# Binder design against 2-amino-thiazoline-4-carboxylic acid hydrolase

Target sequence: MSDNNELGILARRKIEAEIIKPIYEILVREIGKARAQAVIGEAIEQAAIDAGKEFARKEPNGTDVKSFIALQYLWEKDNALDVKVIDADDKQYNYNVTRCRYAEMYHEMGLGEIGHLLSCARDEKFIVGYAPDVELTRTTTIMQGGACCDFRYRTKKEDV

Starting minibinder: RDEHYEKIDEEFYEIIKEFFSNRPNLDEEYYYDISKLFNLIIKKFKKIVKEDDDDEDMEEEEEE

Predicted complex (target, then binder):
């Protein structure tokens, strides 16, 4: 299937952020920062769940850690992430992000305070929509000042 | 009638109108995705505004 990401995901997030910024400013003015961020965050999380479900519908043999690993290139396109893979097998996918151009982009746009809502929050919800049997643990992000993003995906252990 | 919120709706419309008029060649699928996200944000905002108005109306009825 032809890849329709001529812009890449990094470029798509920039375009989204350009419309979100003036909307966020109105929301802050009218309902305050905390509720403005809740509105933005909830909308982004819903969009991420829906995107995960859409990707899952395209998987011919269902979804698991392996099928999710095969999608990672979409987020890395245009050198958006520097990634160091630690483990990648059929039950776990562990990697660190050591440079995040999404974070650099949001900072340059004056959106550093909500960058985690615009991108990082999607990660936790995309996997819920895509592969509900896979869980994400992440304790730090570059977006919020950490040295790296410590992505740890693993298949949940549930006996039938 | 609250003309304050009508003016906010006009601000939102101006933002989306200017956004898309500056990007006439945006891919149709991406145009749809952005419009969906924008509408969801606005819907959640309006829900908060309605909840605030309903609470204010209840307090006025109790004080009468």
């Amino acid at each position: 299937m032809s890849d329709n990401n001529e812009l890449g995901i990094l470029a798509r997030r920039k375009i989204e952020a350009e419309i979100i910024k003036p909307i966020y400013e109105i929301l802050v003015r009218e309902i305050g920062k905390a509720r403005a961020q809740a509105v933005i965050g909830e909308a982004i999380e819903q969009a991420a769940i829906d995107a995960g479900k859409e990707f899952a519908r395209k998987e011919p043999n269902g979804t698991d850690v392996k099928s999710f690993i095969a999608l990672q290139y979409l987020w890395e396109k245009d050198n958006a992430l520097d990634v160091k893979v630690i483990d990648a097998d059929d039950k776990q996918y562990n990697y660190n992000v050591t440079r995040c151009r999404y974070a650099e982009m949001y900072h340059e746009m004056g959106l550093g305070e909500i960058g985690h809502l615009l991108s990082c929050a999607r990660d936790e919800k995309f996997i819920v929509g895509y592969a509900p049997d896979v869980e994400l643990t992440r304790t730090t992000t570059i977006m919020q000042g950490g040295a790296c993003c410590d992505f740890r995906y693993r298949t949940k252990k549930e006996d039938v | 009638r609250d003309e304050h919120y009508e003016k906010i709706d006009e601000e939102f419309y101006e933002i989306i109108k200017e956004f898309f008029s500056n990007r006439p060649n945006l891919d149709e699928e991406y145009y749809y995705d952005i419009s969906k996200l924008f509408n969801l944000i606005i819907k959640k905002f309006k829900k908060i505004v309605k909840e605030d108005d309903d609470d204010e109306d209840m307090e006025e009825e109790e004080e009468e």

All structures and binding outcomes here are computed predictions, untested by experiment.

## The second helix and its neighbours

The first variant, p.Phe45Leu + p.Asp52Met, comes out behind the starting design in the prediction. In the binder's second helix, Phe45 spans target Leu27, Glu30 and Ile31, whereas leucine reaches only Leu27. Met52 touches target Ile31 and Arg35 but cannot form aspartate's salt bridge to Arg35. Either loss could contribute.

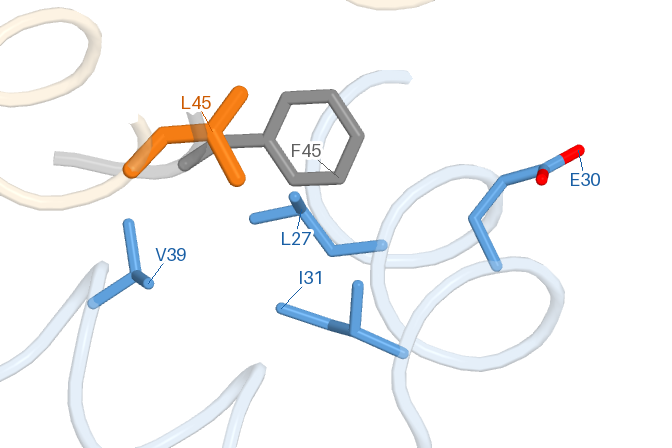
Binder p.Phe45Leu beside target Leu27, Glu30 and Ile31, with the old side chain gray, the new one orange and target residues blue. Throughout, dashed lines are the polar contacts of just the one model drawn; the text follows the consensus of the predictions, so the two can differ.

With p.Asp27Gln + p.Lys44Val, computed binding holds level. Binder loop residue 27 exchanges a hydrogen bond to target Asn4 for a glancing contact with Asn5. Val44 still meets target Val39, Glu42 and Ala43, without lysine's salt bridge to Glu42. Both polar links appear dispensable.

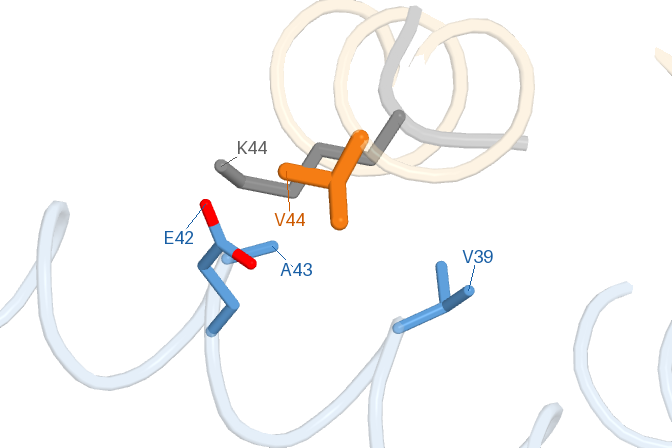
Binder p.Lys44Val beside target Val39, Glu42 and Ala43.

The variant p.Phe12Leu + p.Asp27Tyr ties with the starting design, still the current lead. In the binder's first helix, Leu12 retains the contact with target Ile26 and adds Ile23, suggesting that an aliphatic side chain suffices there. Tyr27 makes no lasting contact.

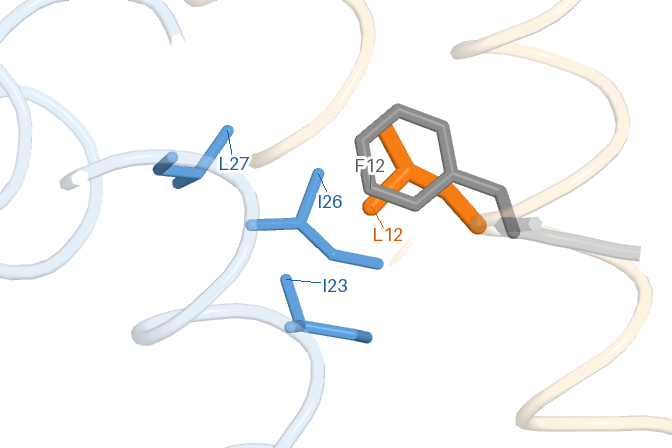
Binder p.Phe12Leu beside target Ile23, Ile26 and Leu27.

Computed binding goes down sharply with p.Leu40Asp + p.Phe45Val + p.Asp52Phe. Binder Asp40 loses target Gln46 and places a charge against nonpolar Ala43. Val45 reaches only target Leu27, and Phe52 merely grazes Arg35. Reduced hydrophobic coverage and the missing salt bridge are both plausible causes.

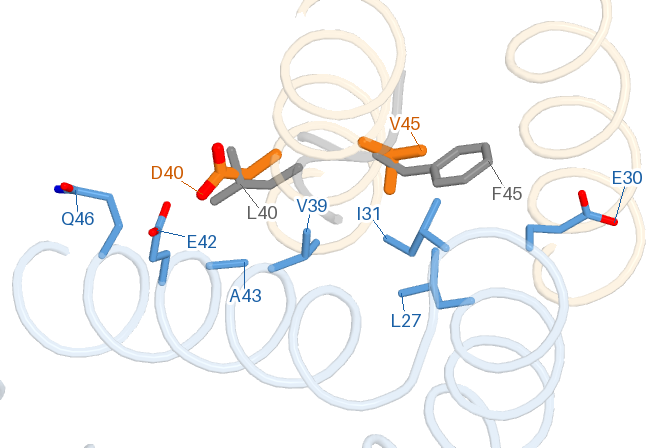
Binder p.Phe45Val + p.Leu40Asp near target Leu27, Ile31, Ala43 and Gln46.

The pair p.Phe45Asp + p.Asp52Phe comes out far behind in the prediction. Binder Asp45 gives up target Leu27, Glu30 and Ile31 for Val39, bringing a carboxylate to a largely nonpolar patch, which is probably costly. Phe52 rests against target Arg35 without pairing its charge.

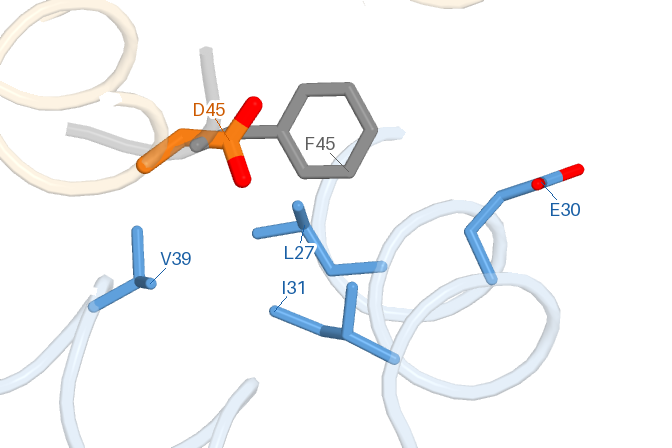
Binder p.Phe45Asp near target Leu27, Glu30, Ile31 and Val39.

## The first helix, loop and central contacts

For p.Glu11Gln + p.Arg23Val, computed binding is essentially unchanged. Binder Gln11 only brushes target Ile26 and Arg29, losing the salt bridge to the latter, and loop residue 23 loses its bridge to target Glu18. These charge pairs may be worth little, or new contacts, such as binder Ile16 with target Ile23, may compensate.

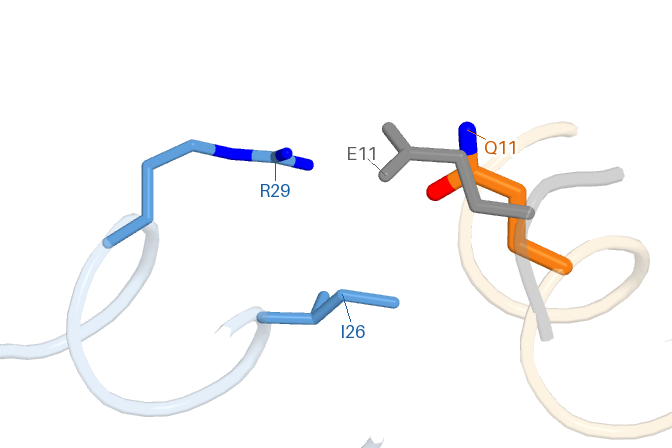
Binder p.Glu11Gln beside target Ile26 and Arg29.

The variant p.Ile15Tyr + p.Phe19Ile + p.Leu37Lys falls far behind in the prediction. No reliable binding arrangement emerges, so its contacts are unknown. In the current lead, binder Ile15 covers target Pro22 and Ile23, Phe19 covers target Ile15 and Ile19, and Leu37 covers target Ala43 and Ile44. Reshaping this nonpolar surface while adding a charge probably spoils the fit, although no single mutation can be blamed.

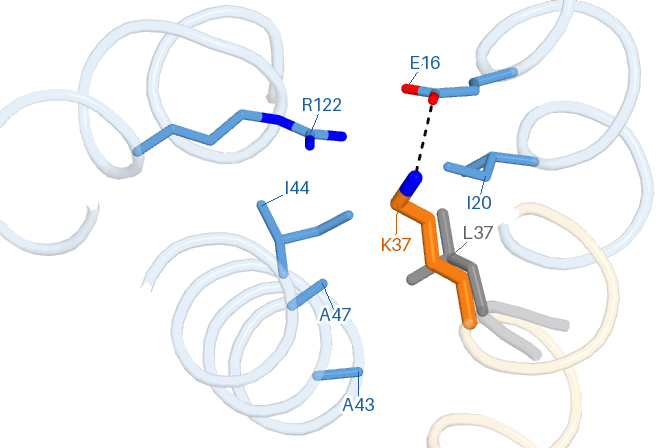
Binder p.Leu37Lys with target Ile20, Ala43 and Ile44.

Computed binding goes down with p.Arg23Glu + p.Ile34Arg + p.Ile42Thr. Binder Arg34 gains a salt bridge to target Glu16 but abandons isoleucine's contact with Ile19, possibly a poor exchange. Glu23 replaces the partner of target Glu18 with a like charge that stays disengaged. Neither residue at binder position 42 has a lasting contact.

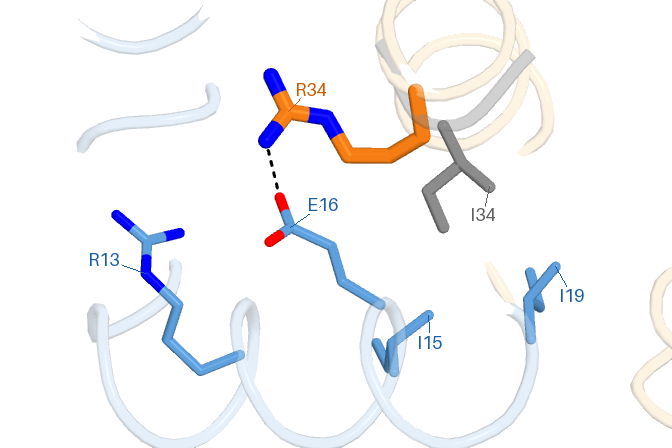
Binder p.Ile34Arg beside target Glu16 and Ile19.

The prediction is level for p.Arg23Asn + p.Glu28Gly + p.Tyr30Ile. Early in the binder's second helix, Ile30 keeps target Ile15 and trades tyrosine's contact and backbone hydrogen bond with Arg12 for Leu7. Binder Asp33 now pairs with Arg12, perhaps offsetting Asn23's loss of the bridge to target Glu18. Position 28 remains unengaged.

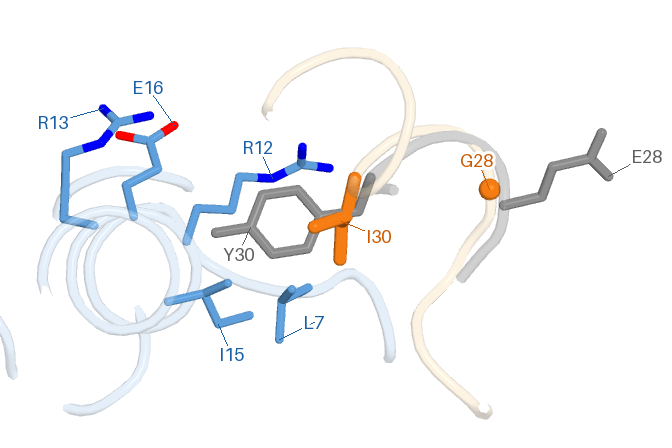
Binder p.Tyr30Ile + p.Glu28Gly near target Leu7, Arg12 and Ile15.

With p.Phe19Met + p.Phe38Tyr + p.Ile41Lys, computed binding goes down steeply, and the model cannot place the binder with confidence. The original residues meet target isoleucines: Phe19 at Ile15 and Ile19, Phe38 at Ile23, and Ile41 at Ile40. Burying a hydroxyl and a charge there would likely be unfavorable, but the effects cannot be separated.

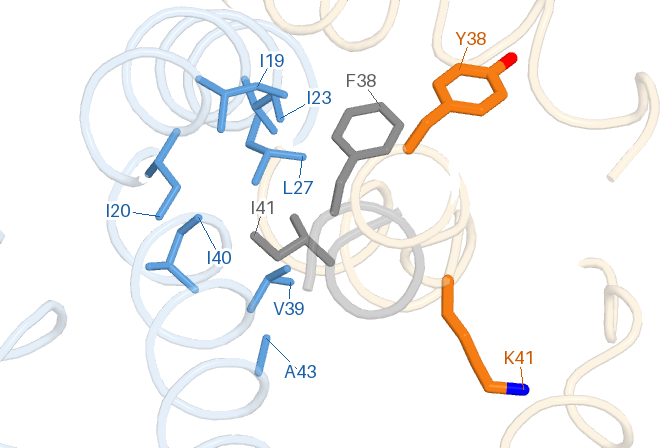
Binder p.Ile41Lys + p.Phe38Tyr, laid onto the earlier design's pose, near target Ile23 and Ile40.

## The ends of the contact surface

The pair p.Glu11His + p.Lys44Ile comes out behind in the prediction. Both binder positions keep their packing but lose salt bridges, to target Arg29 and Glu42 respectively. Each loss was tolerated earlier, so their combination may matter, as may binder Ile48's disengagement from target Ile31 and Arg35.

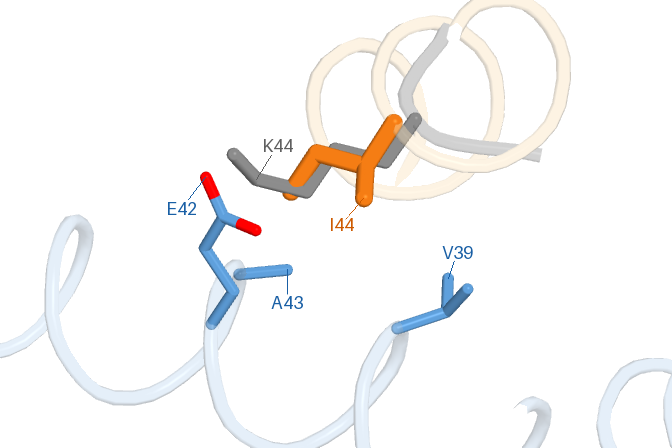
Binder p.Lys44Ile beside target Val39, Glu42 and Ala43.

Computed binding also goes down with p.Ile42Ala + p.Phe45Met. Binder Met45 keeps target Leu27 and gains Val39 but loses Glu30 and Ile31, while binder Phe38 loses target Ile23. Position 42 remains out of contact, making the lost ring the likelier cause, though an indirect effect of alanine is possible.

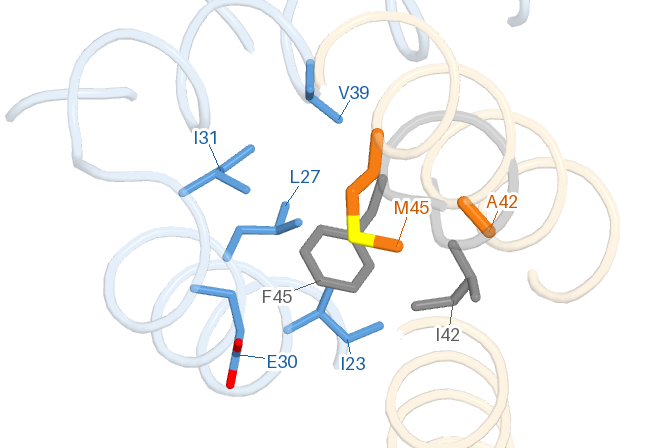
Binder p.Phe45Met + p.Ile42Ala near target Leu27, Ile31 and Val39.

The variant p.Leu26Tyr + p.Leu40Met + p.Ile48Leu draws even with the current lead. In the binder loop, Tyr26 keeps target Ile15 and adds Leu7. Met40 still meets target Ala43 and Gln46, and Leu48 still meets Ile31 and Arg35, so these sites seem to accept alternative hydrophobic side chains.

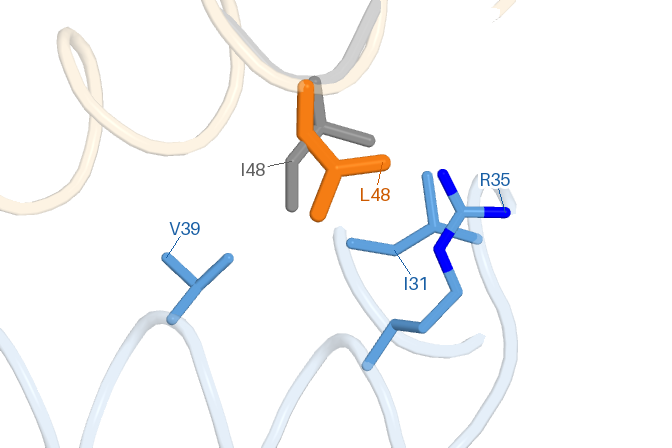
Binder p.Ile48Leu beside target Ile31, Arg35 and Val39.

With p.Lys7Arg + p.Tyr30Ile, computed binding goes up, and both mutations are carried forward as the current lead. Binder Ile30 again meets target Leu7 and Ile15, Asp33 pairs with target Arg12, and Leu37 gains target Ile20. Arg7, like the lysine before it, has no persistent contact. The earlier Ile30 variant only tied, but it also lacked the Arg23 bridge, so isoleucine may help without being shown to suffice.

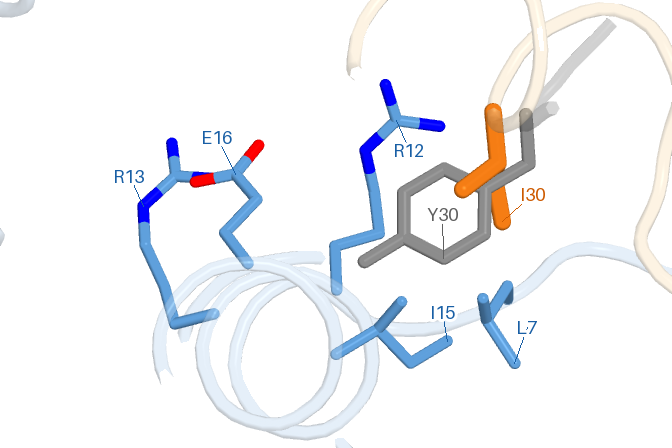
Binder p.Tyr30Ile beside target Leu7, Arg12 and Ile15.

Against this lead, p.Arg23Ala + p.Leu26Glu + p.Ile48Phe comes out behind in the prediction. The binder loop loses both its bridge to target Glu18 and its contact with target Ile15. Phe48 adds target Val39 to Ile31 and Arg35, apparently without compensating. Since other Arg23 replacements were tolerated, the charge at position 26 is a reasonable suspect.

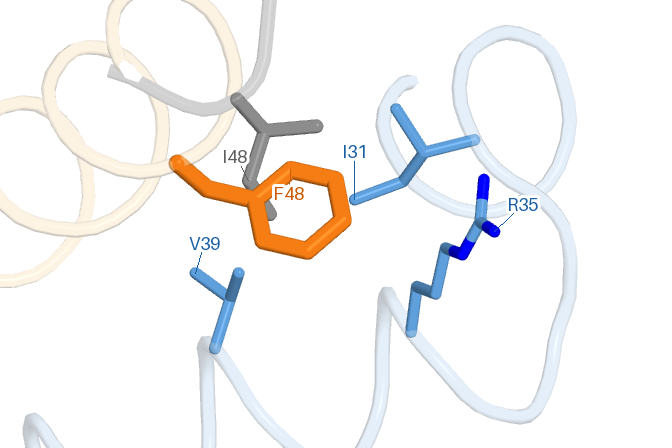
Binder p.Ile48Phe beside target Ile31, Arg35 and Val39.

Computed binding goes up with p.Arg1Ser + p.Ile15Glu + p.Lys44Ala, which becomes the current lead with all its mutations retained. Binder position 1 stays unengaged, Glu15 keeps target Pro22 but loses Ile23, and Ala44 touches target Val39 and Glu42 without a salt bridge. These local changes do not explain the gain. A small repositioning may, since binder Arg7 now pairs with target Glu30 and Phe12 reaches target Leu27.

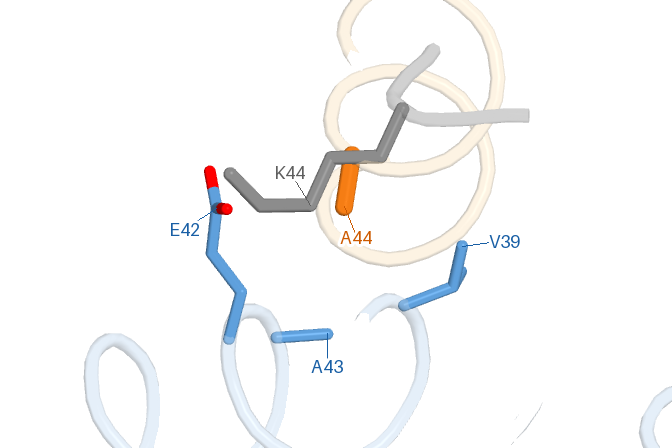
Binder p.Lys44Ala beside target Val39, Glu42 and Ala43.

The variant p.Ile8Leu + p.Phe12Leu + p.Phe45Leu matches the current lead in the prediction and is not adopted. Binder Leu8 keeps target Glu30 and adds Leu27, which Leu12 gives up while retaining Ile23 and Ile26. Leu45 keeps target Leu27 and exchanges Ile31 for Val39. Shared coverage of Leu27 may explain why leucine at position 45 is tolerated in this setting.

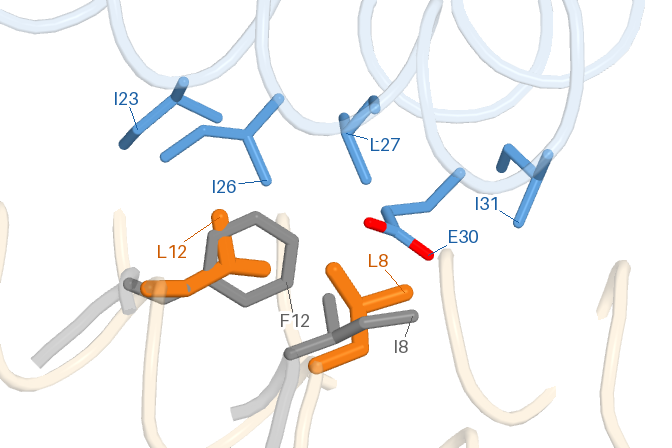
Binder p.Phe12Leu + p.Ile8Leu near target Ile23, Ile26, Leu27 and Glu30.

## The whole interface

The best design, p.Arg1Ser + p.Lys7Arg + p.Ile15Glu + p.Tyr30Ile + p.Lys44Ala, comes out ahead of the start, with a confidently predicted interface.

Final sequence: SDEHYERIDEEFYEEIKEFFSNRPNLDEEIYYDISKLFNLIIKAFKKIVKEDDDDEDMEEEEEE

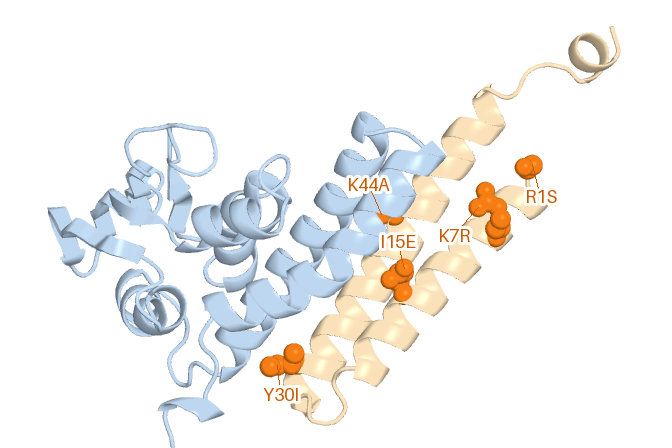
The final complex, with the target pale blue, the binder pale orange and side chains that differ from the start as orange spheres.

The predictions favor hydrophobic coverage of the target's helical face, particularly Ile15, Ile19, Ile23, Leu27, Ile31, Ile40 and Ala43. Binder Phe19, Ile34, Leu37, Phe38 and Ile41 form the centre of this contact. Phenylalanine is the safest choice at position 45, with leucine tolerated in one background. Position 12 accepts phenylalanine or leucine, 26 leucine or tyrosine, 40 leucine or methionine, and 48 isoleucine or leucine. Isoleucine at 30 and alanine at 44 appear in the improved designs, though neither is tested alone.

Charges are favored around the rim, where binder Asp33 meets target Arg12 and Arg7 meets target Glu30. The bridges from binder positions 11, 23 and 44 appear individually expendable, whereas every variant replacing Asp52, the partner of target Arg35, falls behind, always alongside a Phe45 mutation. The predictions argue against charges at binder positions 26, 34, 37, 40, 41 and 45, with the caveat that each was tried together with other mutations.